How does a small protein hold on to a surface that mixes β-strand backbone, greasy side chains and charged loops? Backbone groups need precisely aligned hydrogen bonds, nonpolar groups favor burial, and charges are costly to pull out of water. That is the problem posed by this site on a bacterial DUF6916 domain-containing protein.

The target sequence, possibly one domain of the protein: MNRLPPMSATSFPPPDFELDDALYARALTWSDAQALAQQTVSFFMAEGEHTIGIDMQVLGATQTSIDTPGMLQFSLVFRGPRQPQLSQRTYRVRHAQLGDYAIFITPIAQSAGHVDYEACFSHAV

The starting design, a 74-residue minibinder: EEERLNKKYYVIFILEKDEDGKFVPVIRIDFPKSTSLDEVKEYAKEVAKEYPGQKIEVAEYRNGDVRVVDDDFN

Modelled complex:
């Protein structure tokens, strides 16, 4: 069961949701992606002076490039509530153990109870 | 004590029913500590209009503890 507890009580977000250079520089590796599968992450955004956190289920991690030497490509799919529907852009995303990443998502599917989003990654190896 | 009061803030939780009919929080809205409880309650009334049929809770977060202080919405 995944609730909206903070990552820890002391990590409750101050209004420090800006996507800074250090966050953008942090790579989400294939090992990270595999560890995230079937777990819950929180997407954060600022709205005025308050902060919204939205829990999403990571449905899976899929390697999408097998025949490209020197490149590793993979995707993550996130499932979130029907509303709010998130725009195609980069969000601060938090996992309780792995910490925060900047992840660009695109909505890919909508159903009666949820919206699915995809993030695609490409790394030189 | 005044320092402890200055570290508290309010949160709105939006909950959904799961397959078993239990409410599970899915969205949280964190307010700056400068936002009063009355202001948060007014915002929660607007949230309730946007999320009909979902349970809305206003909670006080302080020193690592959270407690619900109002859930009379929707």
């Amino acid at each position: 069961m995944n609730r909206l507890p903070p990552m820890s009580a002391t990590s409750f977000p101050p209004p420090d949701f800006e996507l800074d250079d250090a966050l953008y520089a942090r790579a989400l590796t294939w090992s990270d992606a595999q560890a995230l599968a079937q777990q819950t992450v929180s997407f954060f955004m600022a709205e005025g002076e308050h902060t919204i956190g939205i829990d999403m289920q990571v449905l899976g991690a899929t390697q999408t490039s097998i025949d490209t030497p020197g490149m590793l490509q993979f995707s993550l799919v996130f499932r979130g509530p029907r509303q709010p529907q998130l725009s195609q852009r980069t969000y601060r995303v938090r996992h309780a153990q792995l910490g925060d990443y900047a992840i660009f998502i695109t909505p890919i599917a909508q159903s009666a109870g949820h919206v699915d989003y995809e993030a695609c990654f490409s790394h030189a190896v | 004590e005044e320092e402890r009061l200055n570290k508290k803030y309010y949160v709105i939780f939006i909950l959904e029913k799961d397959e078993d009919g239990k409410f599970v929080p899915v969205i949280r809205i964190d307010f700056p500590k400068s936002t009063s409880l009355d202001e948060v309650k007014e915002y929660a009334k607007e949230v309730a209009k946007e999320y009909p049929g979902q349970k809305i809770e206003v909670a006080e977060y302080r020193n690592g503890d959270v407690r619900v202080v109002d859930d009379d919405f929707n």

At the outset, the binder's second strand pairs with the backbone of target T51, G53 and D55, while its helix reaches target H50 and Q83. All structures and binding changes here are computational predictions, not observations. Each candidate applies script-chosen mutations to the best binder so far, called the current lead.

## Candidate 1: Y61I

Binder Y61, on the third strand, grazes target A9 and F12. What happens when Y61I trades its ring for a branched chain?

Result: Computed binding is about the same, and the starting design stays. I61 brushes only target A9, while binder R28 picks up target M7. The ring appears to contribute little here.

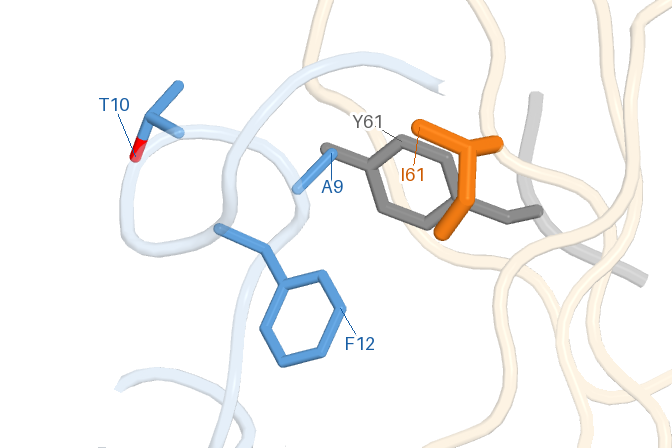
Y61I near target A9, T10 and F12, with the old side chain gray, the new one orange and target residues blue. Throughout, dashed lines are the polar contacts of just the one model drawn; only those that persist from model to model count as bonds in the text.

## Candidate 2: P25W/R28I/P32N

Binder P25 rests on target L4, R28 pairs with the backbone of target G53, and P32 meets target E49 and H50. How does P25W/R28I/P32N fare?

Result: It scores far below the current lead and is dropped. No reliable placement on the target emerges. Strand pairing may be disrupted, but no single mutation can be blamed.

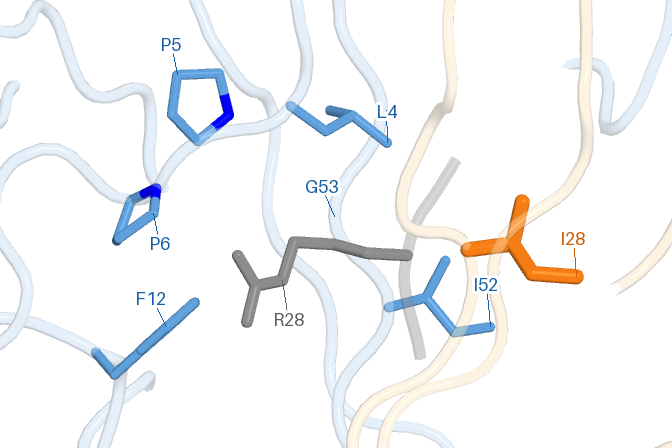
R28I, overlaid on the earlier design's pose, with target L4, P5, P6, F12, I52 and G53.

## Candidate 3: E50L

On the binder's helix, E50 hydrogen-bonds through its backbone to target Q83. What does E50L, a swap from charged to nonpolar, do?

Result: Computed binding goes down, so E50 stays. The backbone bond survives, and the contacts do not explain the decline. Leucine may simply be less suited to a position in contact with water.

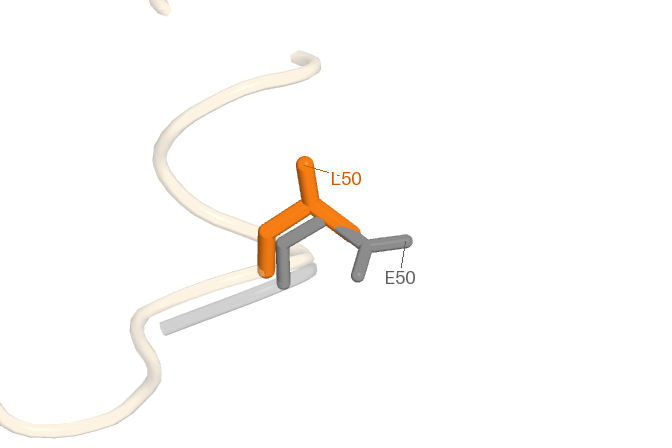
E50L, with no target residue close enough to draw.

## Candidate 4: D30F

Binder D30 sits on the second strand and shares a backbone hydrogen bond with target T51. What follows when D30F puts an aromatic ring there?

Result: The candidate scores above the starting design and becomes the current lead. F30 keeps the backbone bond and nestles against target F12, P14, P15, F44 and T51. As the binder resettles, its R28 trades packing against target G53 for a salt bridge with target D55. The gain probably comes from covering a largely nonpolar patch that aspartate suits poorly.

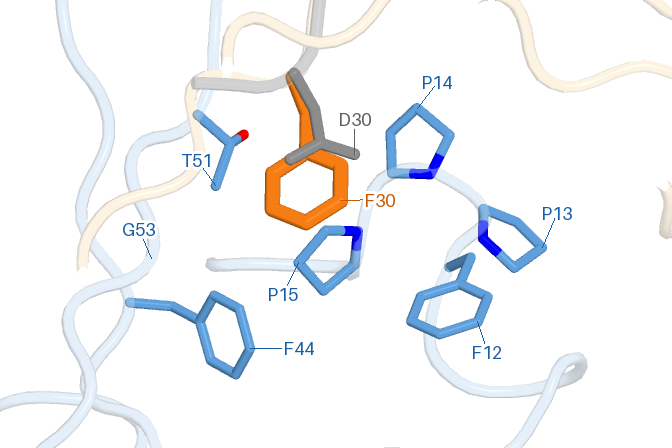
D30F among target F12, P13, P14, P15, F44, T51 and G53.

## Candidate 5: I29Y/Y51G/V66H

Binder I29 lies against target H50 and I52, Y51 leans on target Q83, and V66 skims target N2. What comes of I29Y/Y51G/V66H?

Result: Computed binding goes down sharply, and the set is discarded. Y29 keeps the same partners, but G51 and H66 make no lasting contact, and binder E50 loses its bond to target Q83. A flexible glycine may loosen that corner, though its effect is not isolated.

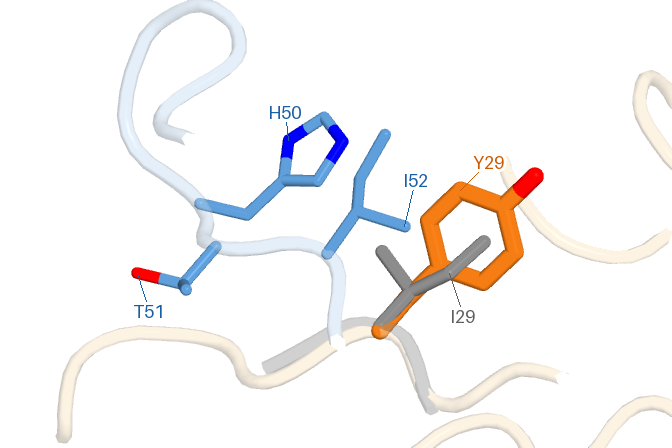
I29Y beside target H50, T51 and I52.

## Candidate 6: Y9I/F13Y/Y51V

On the binder's first strand, Y9 meets target P13 and P14, while F13 has no regular partner. Binder Y51 contacts target Q83. Where does Y9I/F13Y/Y51V land?

Result: It scores far below the current lead, which stands. I9 retains target P14 and Y13 reaches target L4, but V51 and binder E50 both lose target Q83, and binder F30 loses target P15. Removing the Y51 ring is a suspect shared with the previous candidate, although the other mutations may contribute.

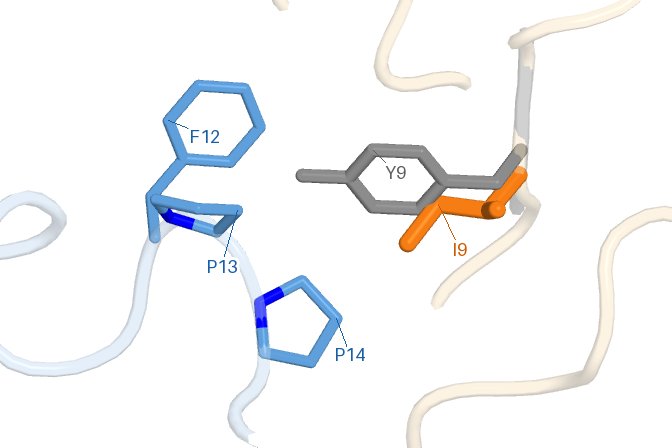
Y9I next to target F12, P13 and P14.

## Candidate 7: E16D/G53D/Q54F

Binder E16, on the first strand, and loop residues G53 and Q54 have no consistent contact with the target. Does E16D/G53D/Q54F make a difference?

Result: Computed binding goes up, and all three mutations join D30F in the current lead. D16 forms a salt bridge with target R82, D53 grazes that arginine, and F54 lies against target R82 and Q83.

The binder also repositions: its V26, I27 and Y51 gain target P81, I54 and P84 respectively, while its F30 loses target P15 and its Y61 loses target F12. Arginine offers both a charge and a flat surface, so an acid plus a ring plausibly suits this loop. The credit belongs to the set.

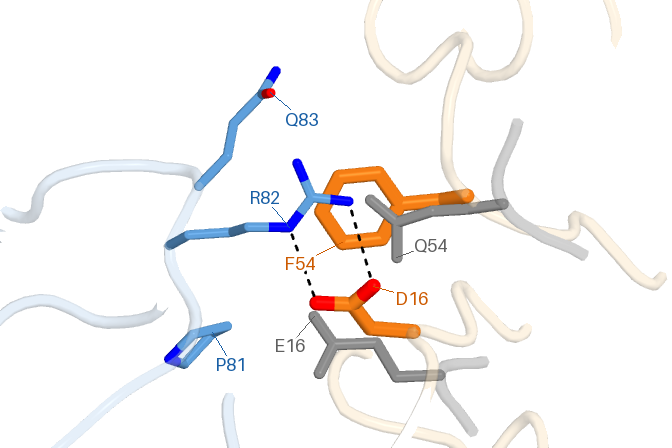
Q54F and E16D with target P81, R82 and Q83.

## Candidate 8: Y51S

Binder Y51, in the loop after the helix, now covers target Q83 and P84. How does Y51S, with a hydroxyl but no ring, compare?

Result: It scores below the current lead, so tyrosine stays. S51 hydrogen-bonds to target Q83, but the binder moves and its E50 loses the backbone bond to that residue. A small polar contact apparently cannot replace the ring's broad surface.

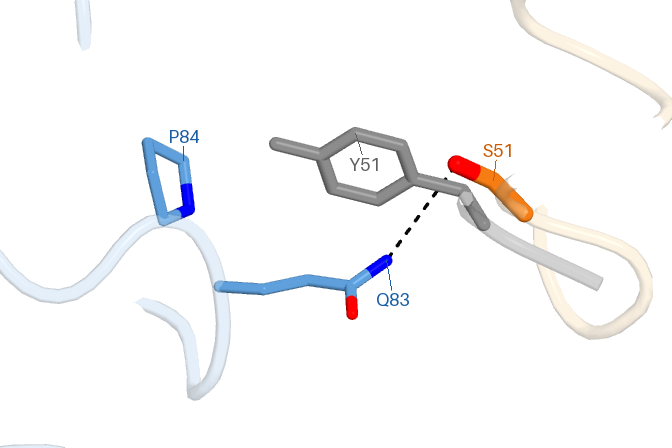
Y51S beside target Q83 and P84.

## Candidate 9: Y9F

Binder Y9 now only brushes target F12 and P13. What is the effect of removing its hydroxyl with Y9F?

Result: Computed binding holds roughly steady, and the mutation is not kept. In an adjusted pose, F9 rests on target P13 and binder F30 regains target P15. The hydroxyl seems dispensable, and the added contact brings no clear reward.

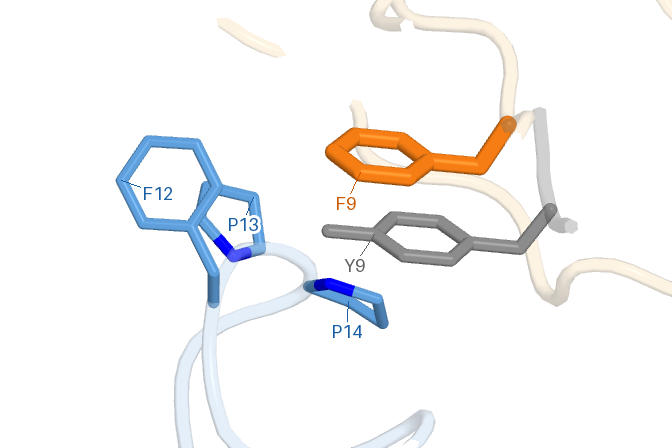
Y9F near target F12, P13 and P14.

## Candidate 10: V11I/P32K/D65E

Binder P32 sits in a loop against target E49, while strand residues V11 and D65 lack stable partners on the target. What does V11I/P32K/D65E bring?

Result: Computed binding goes down, leaving the current lead in place. K32 stays against target E49, and binder I11 and V66 reach target F12. However, binder D16 and F54 let go of target R82, and binder Y51 leaves target P84. The altered pose seems to give up more at that loop than it gains elsewhere.

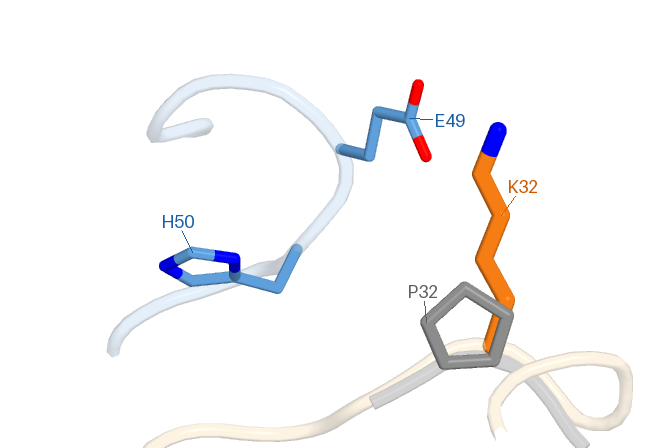
P32K with target E49 and H50.

## Candidate 11: F54T

Binder F54 lies along target R82 and Q83. What happens when F54T substitutes a small polar side chain?

Result: The candidate scores below the current lead and is set aside. T54 has no lasting contact, the salt bridge from binder D16 to target R82 breaks, and binder V26 and Y51 lose target P81 and P84. The ring probably helps hold this whole region in position.

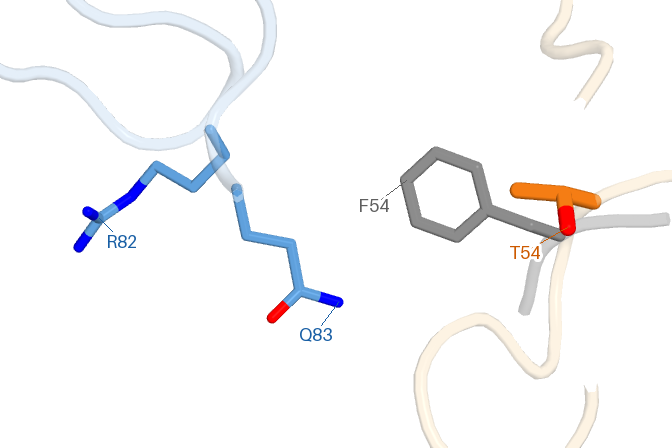
F54T near target R82 and Q83.

## Candidate 12: S34T

Binder S34 is a loop residue with no persistent target contact. Does the methyl group added by S34T matter?

Result: The two designs score about level, and serine stays. T34 finds no partner either, which likely explains the indifference.

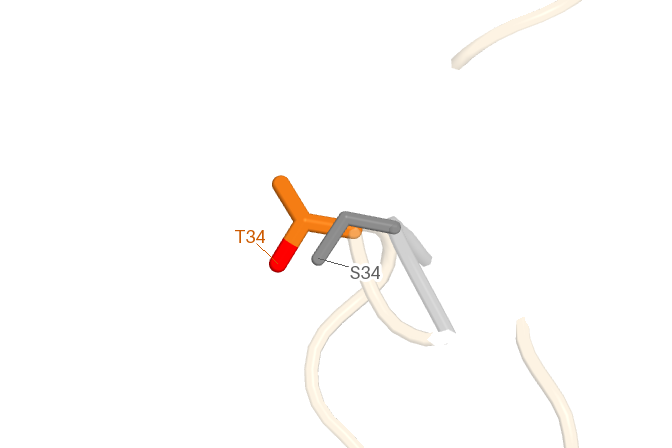
S34T, with no target residue near enough to show.

## Candidate 13: R4Y/Y9F/Y61F

Binder R4, in a loop, does not engage the target. Binder Y9 skims target F12 and P13, and Y61 skims target T10. How does R4Y/Y9F/Y61F do?

Result: Computed binding is essentially unchanged, as is the current lead. The binder shifts and F61 settles on target F12, while Y4 and F9 hold no regular contact. These look like minor exchanges at the rim of the interface.

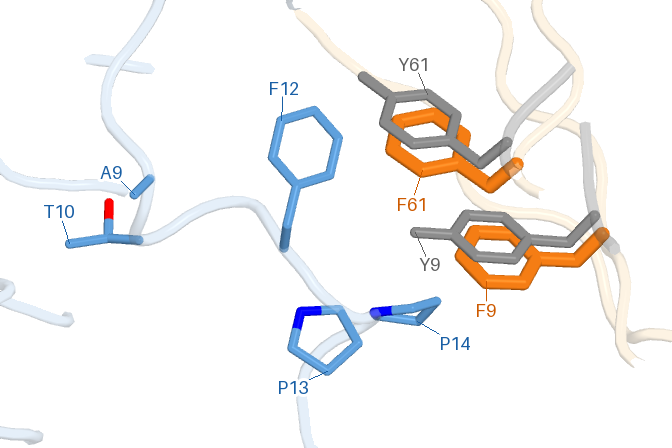
Y61F and Y9F with target A9, T10, F12, P13 and P14.

## Candidate 14: R4Y/P25V/Y61F

Binder P25, on the second strand, now lightly contacts target D55. With binder R4 unengaged and Y61 grazing target T10, what does R4Y/P25V/Y61F do?

Result: It scores below the current lead and is not carried forward. V25 still grazes target D55 and F61 meets target F12, but binder D16, V26 and I27 lose their holds on target R82, P81 and I54. Since R4Y and Y61F are tolerated in the previous set, suspicion falls on P25V. Proline's rigidity may help shape the strand.

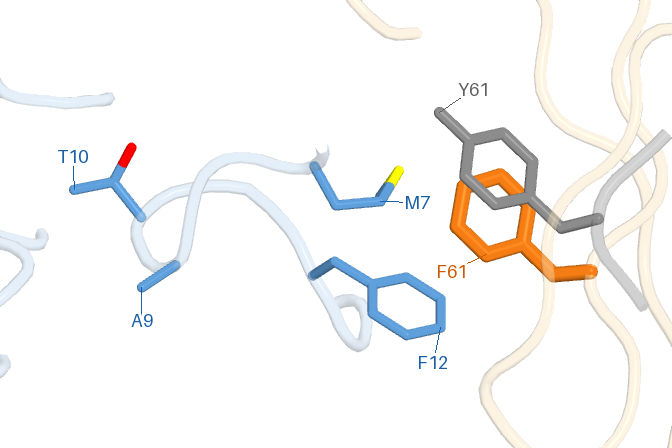
Y61F near target M7, A9, T10 and F12.

## Candidate 15: P32K

Binder P32 rests against the acidic target residue E49. What does P32K do by itself?

Result: Computed binding stays about where it is, and proline remains. K32 forms a salt bridge with target E49, but the binder moves and its Y43 loses a hydrogen bond to target H50. The two effects may cancel. P32K alone is therefore unlikely to explain the decline in candidate 10.

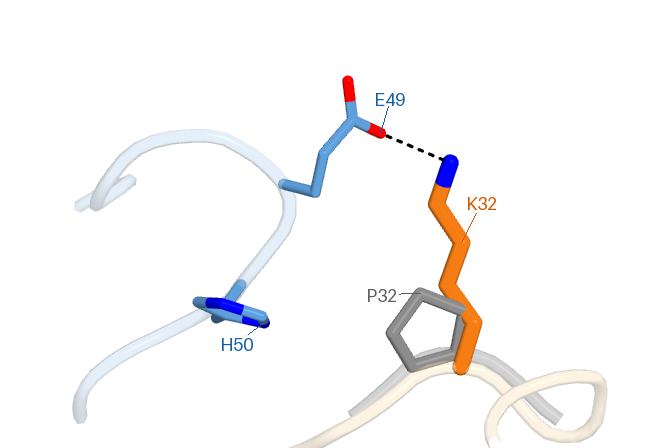
P32K beside target E49 and H50.

## Candidate 16: R28S

Binder R28 pairs with the backbone of target G53 and forms a salt bridge with target D55. How does the short, neutral side chain of R28S fare?

Result: Computed binding goes down, and arginine is retained. S28 keeps neither interaction, and binder D16, V26 and I27 slip from target R82, P81 and I54. Serine has the same backbone groups, so the arginine side chain probably helps keep the strands aligned.

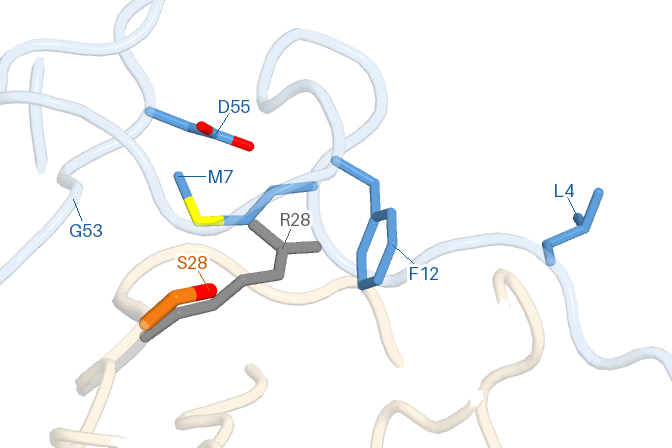
R28S with target L4, M7, F12, G53 and D55.

## Candidate 17: V24I/Y51F/Y61F

Binder V24 contacts target R3, Y51 covers target Q83 and P84, and Y61 brushes target T10. What follows from V24I/Y51F/Y61F?

Result: It roughly ties with the current lead and is not adopted. I24 and F61 make no steady contact, while F51 keeps target Q83 and P84. Set beside the glycine, valine and serine variants, this suggests that binder position 51 depends on its ring more than its hydroxyl.

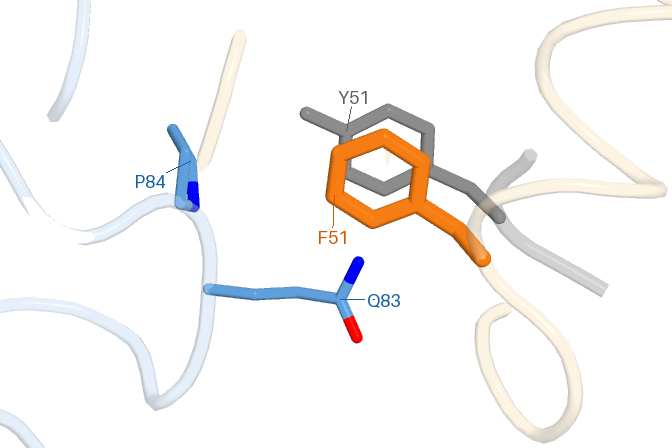
Y51F next to target Q83 and P84.

## Candidate 18: E50Q

Binder E50 still bonds through its backbone to target Q83. What happens when E50Q removes the charge but keeps a polar side chain?

Result: Computed binding shows little change, so E50 stays. The backbone bond persists through a shift in pose. Given the earlier decline with leucine, polarity may matter more here than charge.

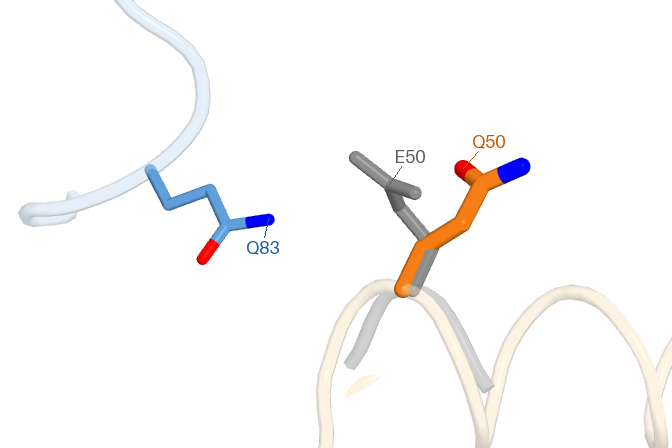
E50Q near target Q83.

## What this target wants

The best design is candidate 7, which carries E16D/D30F/G53D/Q54F and scores far above the start, with a confidently predicted interface.

Its sequence: EEERLNKKYYVIFILDKDEDGKFVPVIRIFFPKSTSLDEVKEYAKEVAKEYPDFKIEVAEYRNGDVRVVDDDFN

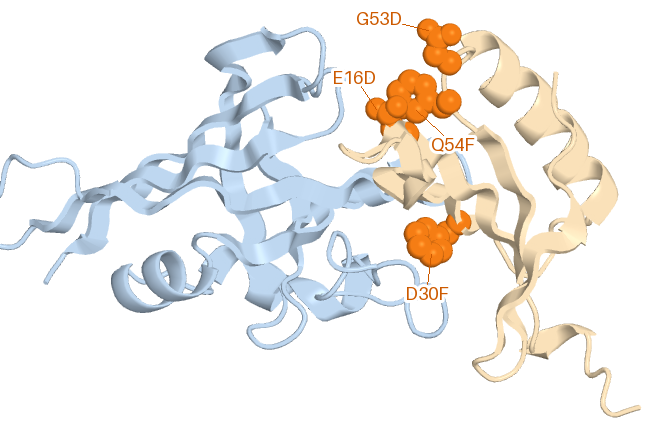
The final complex, with the target pale blue, the binder pale orange and side chains that differ from the start as orange spheres.

The predictions favor a paired strand at the center, with binder V26, R28 and F30 bonding to the backbones of target D55, G53 and T51. Side chains reinforce that pairing: a long, positive one at binder position 28 reaches target D55, and an aromatic one at position 30 covers target P14, F44 and T51. Nearby, nonpolar binder I27 meets target I54 and P81, while binder I29, F31 and Y43 gather around target H50.

The second anchor is the target loop from P81 to P84. Here the predictions favor aromatic rings at binder positions 51 and 54 and a polar residue at 50. An aspartate at binder position 16 complements target R82, although its contribution is never tested alone.

The predictions argue against small polar replacements at binder positions 28, 51 and 54, against leucine at 50 and, less certainly, against replacing the proline at 25. Conservative changes at binder positions 9, 34 and 61 offer little. Above all, avoid gaining a peripheral contact at the expense of the target loop: every modelled complex that loosens its hold on target R82 or Q83 also has lower computed binding.